# Side-chain replacements in a nanobody against a beta-galactosidase domain

The target is a beta-galactosidase C-terminal domain-containing protein from Bacilli.

Target sequence: MIQIRQQEQAFSPYAEQEIVDFGEKVFALKRVNKQTNDTVYFAVNVDINAVTVNLDIHGTNLLTNKKVENTVTLAPYEFIWAKI

Starting nanobody, numbered sequentially along the chain: QVQLVESGGGLVRPGGSLRLSCAASGSTFNIVLIGWYRQAPGKQRELVARIADLGNTRYADSVKGRFTISRDNAKNAVYLQMNSLKPEDTAVYYCNALKLGLRPPFYWGQGTQVTVSS

Computed backbone of the complex, before any changes:
């Protein structure tokens, strides 16, 4: 079983959530499970052009398991979930 | 499945006002972002305004001070008040919603025409 269940706790609508400002073209959230301190970031490009985001984090893409370091380029409407 | 229905478009003279509505129905749990985009003939679709579930708003520079986005969570509806309309605001306006999840889908409405002309 992949580790989606642990990450789903951070995806819960009951996890603490706050908006993170990555500019006008990106909508981003930070979600924290208070019991485990598991933290995930969500970011999505809401623009019609590709955008490069400085996340200033080092983590792992939850869906691909590849490293996420500092910047990510998102195609239009593309998203990322990153665990730190 | 989320369905978005826009309304409130029409023909208005320069300097006039319109109020667009976007009603969301279906499985609306966990919609975290609703926005308005517009597309004028021969131009690319552009983001006009967005409002997060937490209340944060953002506007394109071209509409700041003239347009106001607001929401009514009880009705699952979002509104765009458009004041001081200019011919350059002529476009089809689309409502858009993002539902949070592992692979979050964007939902789009069919659009409503706004025409600003003498």

Every structure and effect here is computed rather than measured, with outcomes drawn from comparing predicted interfaces.

## N30V/L33V

The first mutant puts two valines into the binder's CDR1. N30 has no steady contact with the target, while L33 rests against target F27.

The pair ranks lower than the parent, which is the best design so far and here means the starting sequence. The model cannot place the mutant on the target with confidence, so there are no new contacts to read and no way to divide the blame.

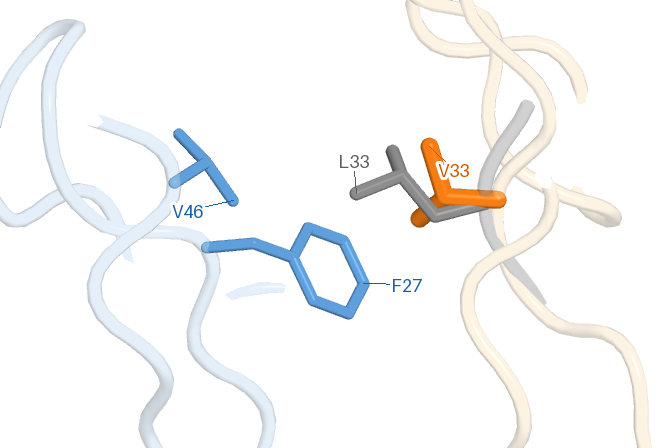
L33V near target F27 and V46, with the old side chain in gray, the new one in orange and target residues in blue. Only one of the repeated predictions is pictured each time, with dashes for its possible hydrogen bonds; only those that persist from model to model count as bonds in the text.

## L33V

This mutant makes only the replacement at binder position 33, shortening the leucine that meets target F27.

By the model, it is less likely to bind, and leucine stays. Valine still touches F27, and binder R50 joins it there. In CDR3, L102 picks up target M1 but loses its backbone hydrogen bond to target W81, and R103 leaves target L63. The shorter side chain may make the whole binder settle differently.

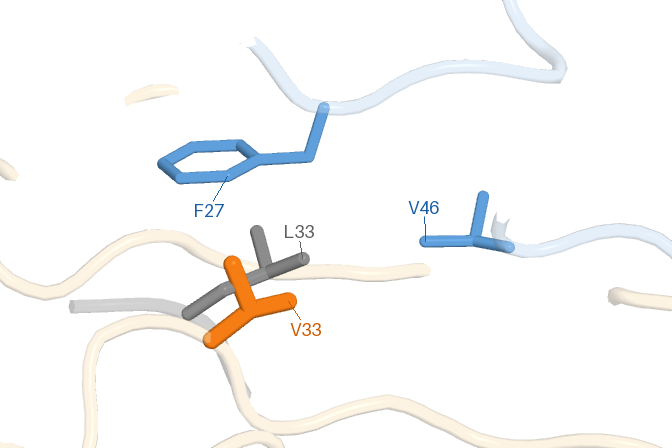
L33V beside target F27 and V46.

## R58K

In the binder's CDR2, R58 forms a salt bridge with target D21 and lies against target E24. Lysine offers the same charge on a smaller group.

The replacement is predicted to be harmless, but brings no gain and is not kept. K58 holds the salt bridge and touches target G23 instead of E24, suggesting that either positive side chain can serve.

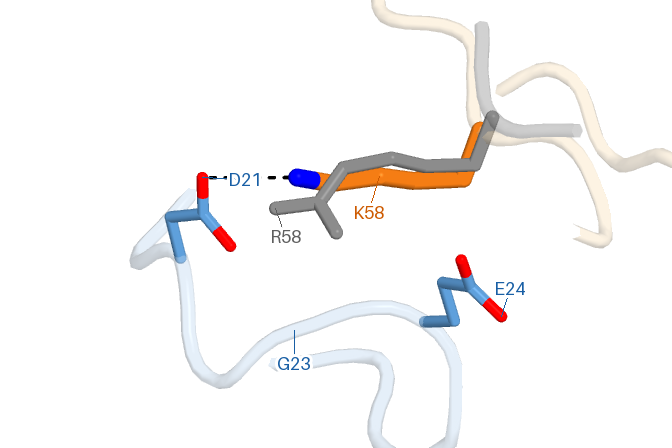
R58K with target D21, G23 and E24.

## P104W

Binder P104, in CDR3, nestles against the rings of target F42 and F79. This mutant exchanges it for a much larger tryptophan.

The change is computed to be unfavorable and is dropped. W104 lies against target Y77 instead, and the loop's contacts reshuffle: binder P105 takes over target F79, and binder L102 loses its hydrogen bond to target W81. Compact, rigid proline probably both fits the aromatic surface and holds the loop in shape.

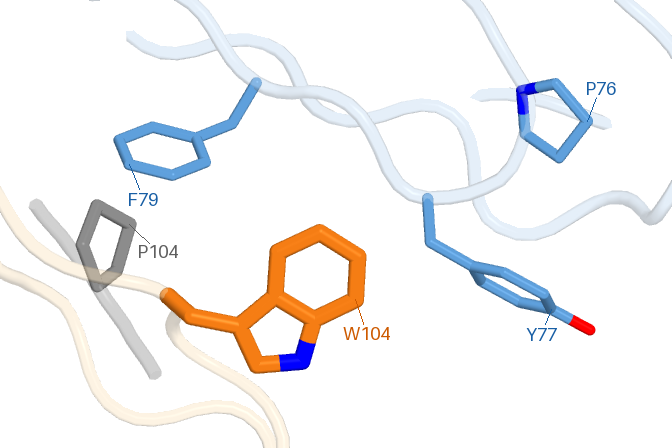
P104W near target P76, Y77 and F79, with the old binder laid onto the new pose.

## D53S

Binder D53 sits in CDR2 without a consistent partner on the target. Serine removes its negative charge and leaves a small polar group.

This mutant ranks higher and becomes the parent. S53 has no steady target contact either, so the contacts do not explain the gain. An effect on loop shape or local charge is possible.

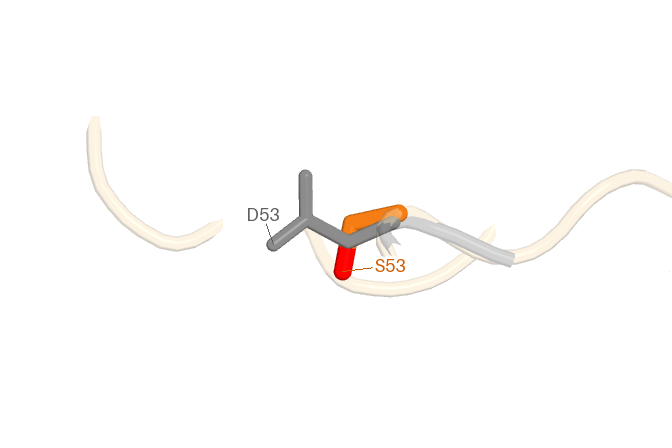
D53S, with no target residue close enough to be drawn.

## L33F/L54N

Two binder leucines change together. L33, against target F27, becomes phenylalanine, and CDR2 residue L54, against target E18 and I19, becomes asparagine.

The combination is expected to reduce affinity sharply, and neither replacement is kept. F33 reaches target V46 as well as F27, while N54 retains only I19. Nearby, binder A52 and N56 lose their contacts, and R50 loses its hydrogen bond to target V26. The larger ring may push CDR2 away, or asparagine may pack poorly, but this mutant cannot separate the two.

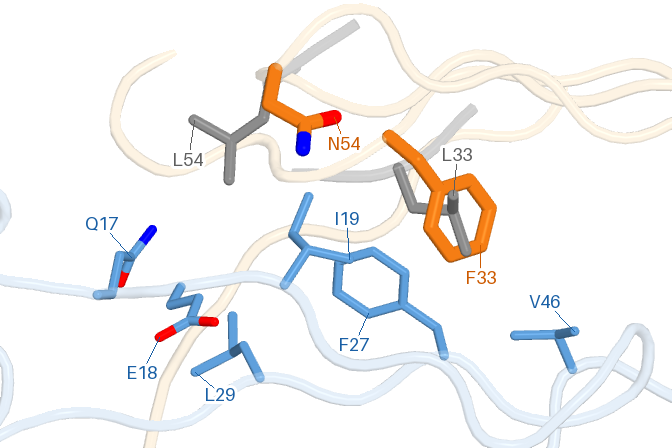
L33F and L54N among target Q17, E18, I19, F27, L29 and V46.

## R58K

Lysine replaces binder R58 again, now in the parent carrying S53, where the arginine pairs with target D21.

The mutant ranks about level with the parent, which stays in place. K58 preserves the salt bridge and adds a contact with target E24, while binder R50 gains one with target F27. Extra contacts do not necessarily make a better design.

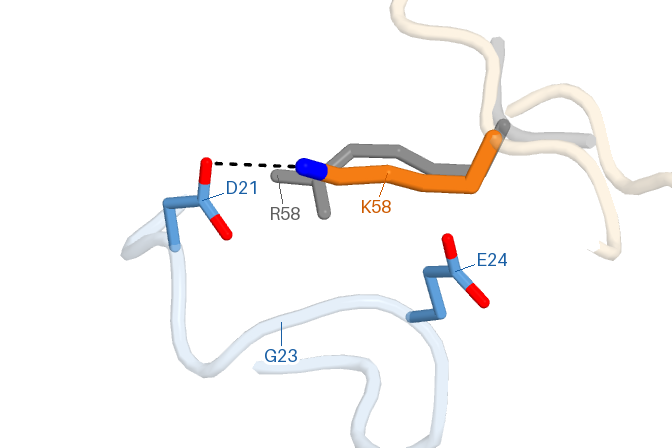
R58K beside target D21, G23 and E24.

## L100F

Binder L100 reaches from CDR3 into a patch formed by target L29, R31, F42 and W81. Phenylalanine is also hydrophobic, but larger and flatter.

The replacement is predicted to be harmful, so L100 remains. The ring keeps target L29 and W81 and finds F11, but gives up R31 and F42. Next door, binder G101 loses its backbone hydrogen bond to target W81. The ring probably cannot sit where leucine does and displaces the adjoining backbone.

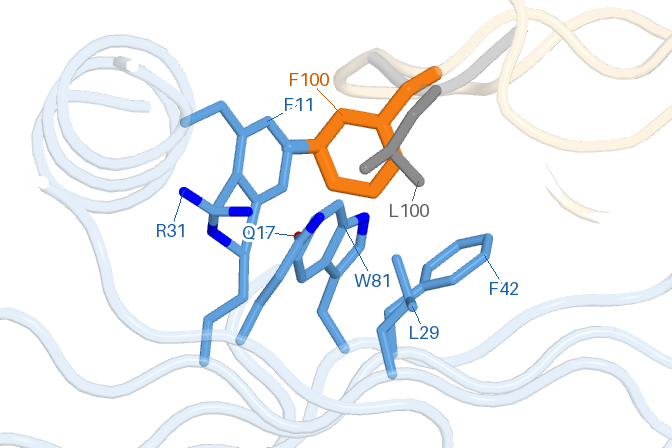
L100F with target residues including F11, L29, R31, F42 and W81.

## F106D

Near the end of CDR3, binder F106 covers target V44 and Y77. Aspartate puts a short, charged side chain in its place.

This mutant ranks far lower and is discarded. D106 touches only Y77. Although some contacts form elsewhere, binder Y37 loses target Y77 and binder K64 loses its salt bridge to target E24. A likely cause is that a carboxylate is costly to strip of water and cannot replace the ring's hydrophobic packing.

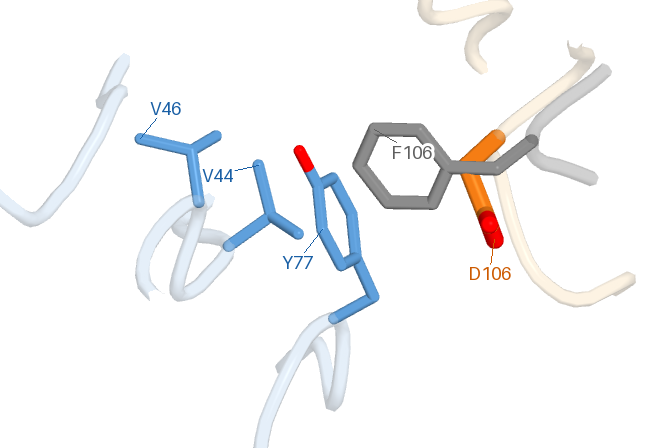
F106D near target V44, V46 and Y77.

## L102Y

In the current parent, CDR3 residue L102 touches target I4, Q7 and L63. Here it becomes tyrosine.

The computed effect is neutral, and the parent is unchanged. Y102 keeps target I4 and L63, drops Q7 and makes a backbone hydrogen bond to W81, while binder F29 gains target P13. This position seems to have more room for a ring than position 100.

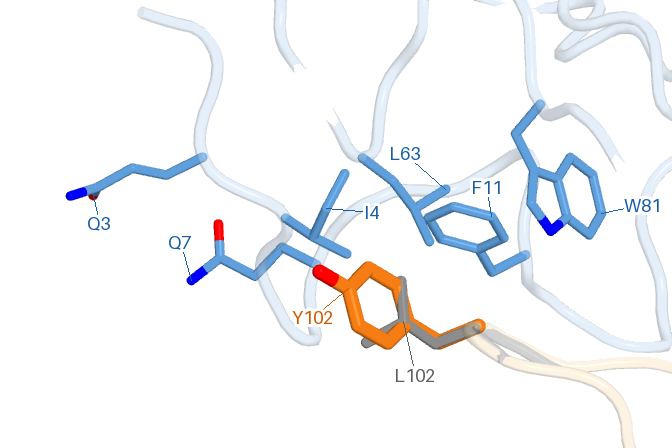
L102Y with target residues including I4, Q7, L63 and W81.

## L33W/R50V

Binder L33, the partner of target F27, becomes tryptophan. Valine also replaces CDR2 residue R50, which donates hydrogen bonds to the target backbone at E24 and V26.

By the model, this mutant is far less likely to bind, and it is set aside. No reliable binding arrangement emerges. Valine cannot make arginine's side-chain hydrogen bonds, and tryptophan may crowd target F27, so either or both could be responsible.

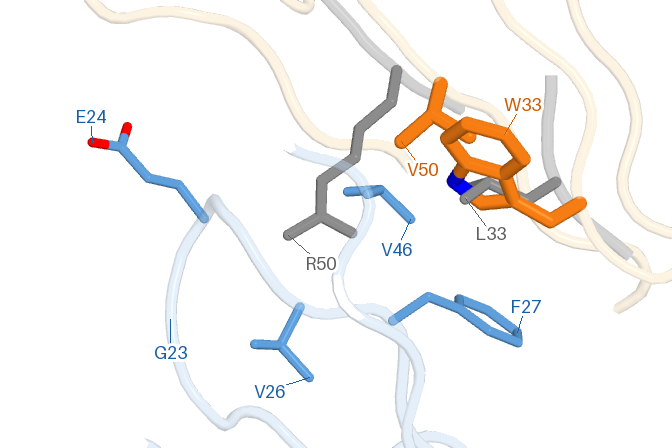
L33W and R50V near target G23, E24, V26, F27 and V46.

## L98W

At the start of CDR3, binder L98 leans on target F42. Tryptophan adds a broad double ring at this spot.

The replacement is computed to be strongly unfavorable, and leucine is retained. The model no longer settles on a convincing complex. With no contacts to inspect, crowding against the target's strands is only a plausible explanation.

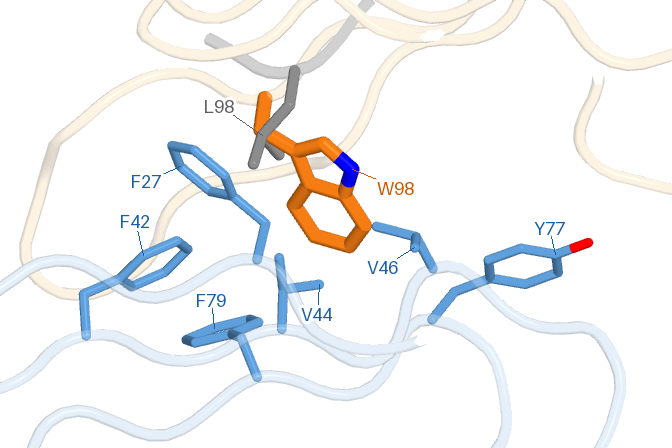
L98W among target F27, F42, V44, V46, Y77 and F79.

## N56E

Binder N56, in CDR2, lies against target I19. Glutamate lengthens the side chain and adds a negative charge.

The change is expected to enhance affinity, and it joins D53S in the new parent. E56 touches the same I19 and gains no partner, so the contacts leave the improvement unexplained. Perhaps its extra methylene fits the isoleucine better while the charged tip stays in water.

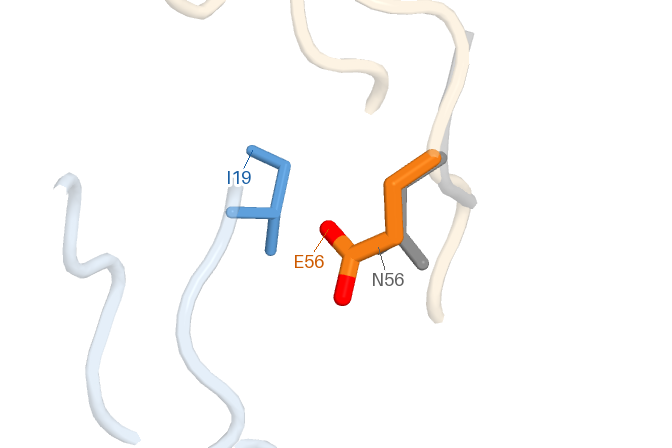
N56E beside target I19.

## R58K/L102I

This mutant combines lysine at binder R58, the salt-bridge partner of target D21, with isoleucine at binder L102. In this parent, L102 touches target F11 and L63 and has a backbone hydrogen bond to target W81.

The pair ranks higher, and both replacements are carried forward. K58 keeps the bridge and adds target G23 and E24, while I102 keeps F11 and the hydrogen bond but leaves L63. Binder R50 gains target F27, and binder E56 now sits near the like charge of target D21.

Since R58K is neutral in earlier parents, isoleucine may be the source of the gain. It is never tested alone, however, and lysine could behave differently beside E56, so the credit belongs to the pair.

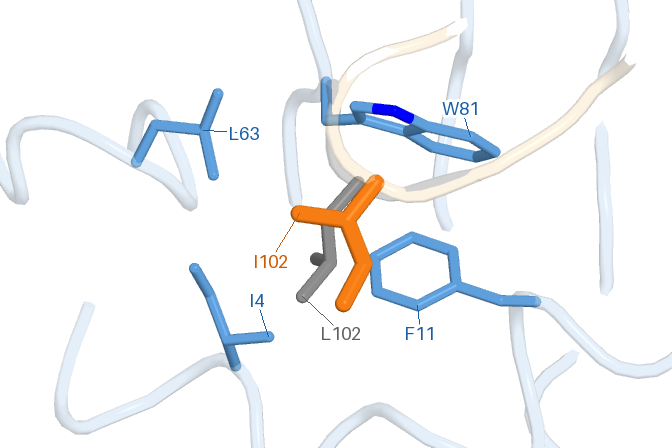
L102I with target I4, F11, L63 and W81.

## E56F

Binder E56 rests on target I19, close to the negative target D21. Phenylalanine removes the charge and offers a hydrophobic ring.

The replacement is predicted to be very harmful, so glutamate stays. F56 still meets I19, but binder L54 loses target Q17 and E18. Asparagine, glutamate and phenylalanine all reach I19, so that contact alone cannot decide their order. The bulky ring may disturb the way its neighbor L54 sits.

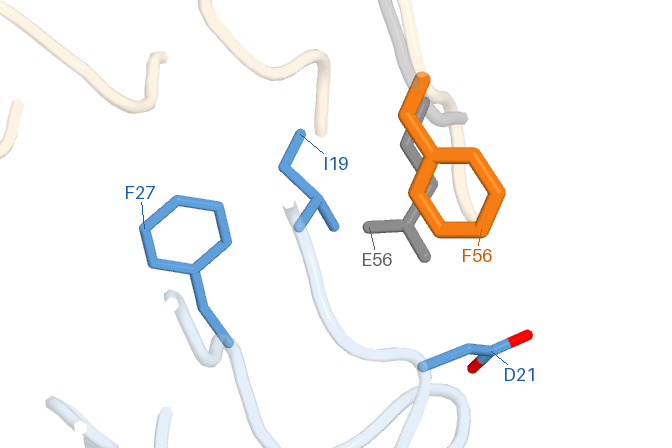
E56F near target I19, D21 and F27.

## A52G/L54G

Two of the binder's CDR2 residues become glycine: A52, which touches target F27, and L54, which lies along target Q17, E18 and I19.

The mutant ranks far below the parent and is not kept. G52 only grazes F27, and G54 has no lasting target contact. Lost packing and a floppier loop could both contribute, though the share of each replacement is unknown.

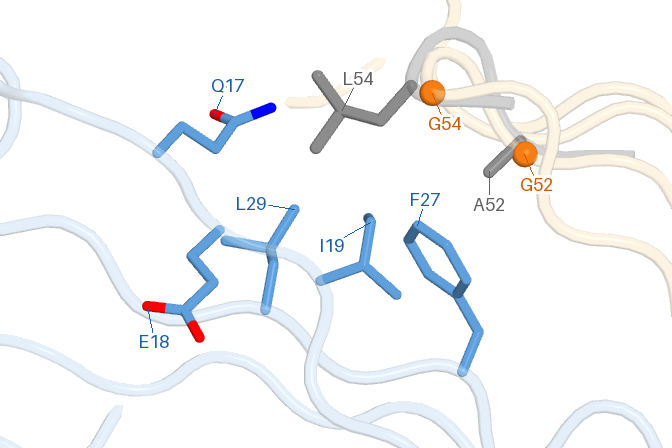
A52G and L54G with target Q17, E18, I19, F27 and L29.

## R103M

Binder R103, in CDR3, lies against target F79. Methionine keeps a long, flexible side chain but carries no charge.

A large reduction in affinity is expected, and arginine remains. M103 still touches F79, yet binder I102 loses both target F11 and its hydrogen bond to target W81. Arginine has no salt bridge to the target here, so its role may be to keep the loop positioned.

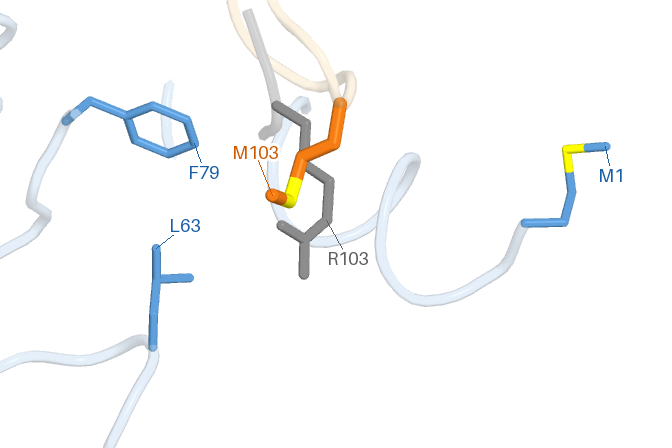
R103M near target M1, L63 and F79.

## The final design and what this target wants

The best design is D53S/N56E/R58K/L102I. It ranks far higher than the starting nanobody, and its interface is predicted with moderate confidence.

Final sequence: QVQLVESGGGLVRPGGSLRLSCAASGSTFNIVLIGWYRQAPGKQRELVARIASLGETKYADSVKGRFTISRDNAKNAVYLQMNSLKPEDTAVYYCNALKLGIRPPFYWGQGTQVTVSS

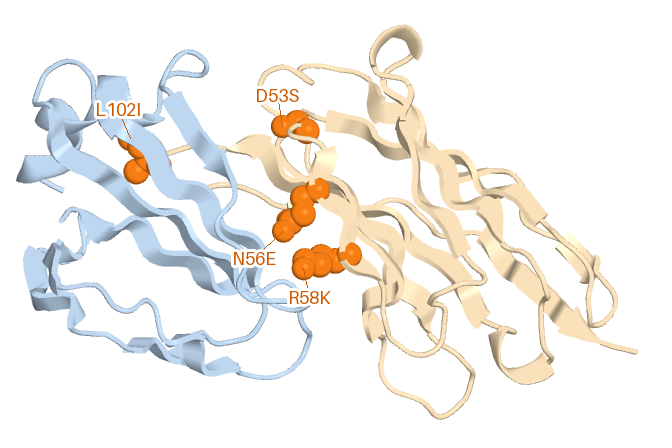
The whole final complex, with the target in pale blue, the binder in pale orange and the side chains that differ from the start as orange spheres.

The predictions favor a closely fitted CDR3 over the target's hydrophobic strands. Binder L98, L100 and P104 gather around target F42, while binder F106 covers target V44 and Y77, helped at Y77 by framework residues Y37 and W108. Binder G101 and I102 make backbone hydrogen bonds to target W81. Position 102 accepts several large side chains, whereas 103 prefers arginine to methionine.

Around target F27 and I19, the favored binder keeps modest nonpolar residues at L33, A52 and L54. Its R50 hydrogen-bonds to the target backbone, and positive side chains at binder positions 58 and 64 meet target D21 and E24. Serine at 53 and glutamate at 56 are favored too, for reasons the contacts do not reveal.

The predictions argue against bulky rings at binder positions 56, 98, 100 and 104, against shortening L33, and against aspartate at 106. Paired replacements that remove R50 or L54 also fare poorly. Overall, they favor preserving the shape of the hydrophobic center and making small adjustments around it.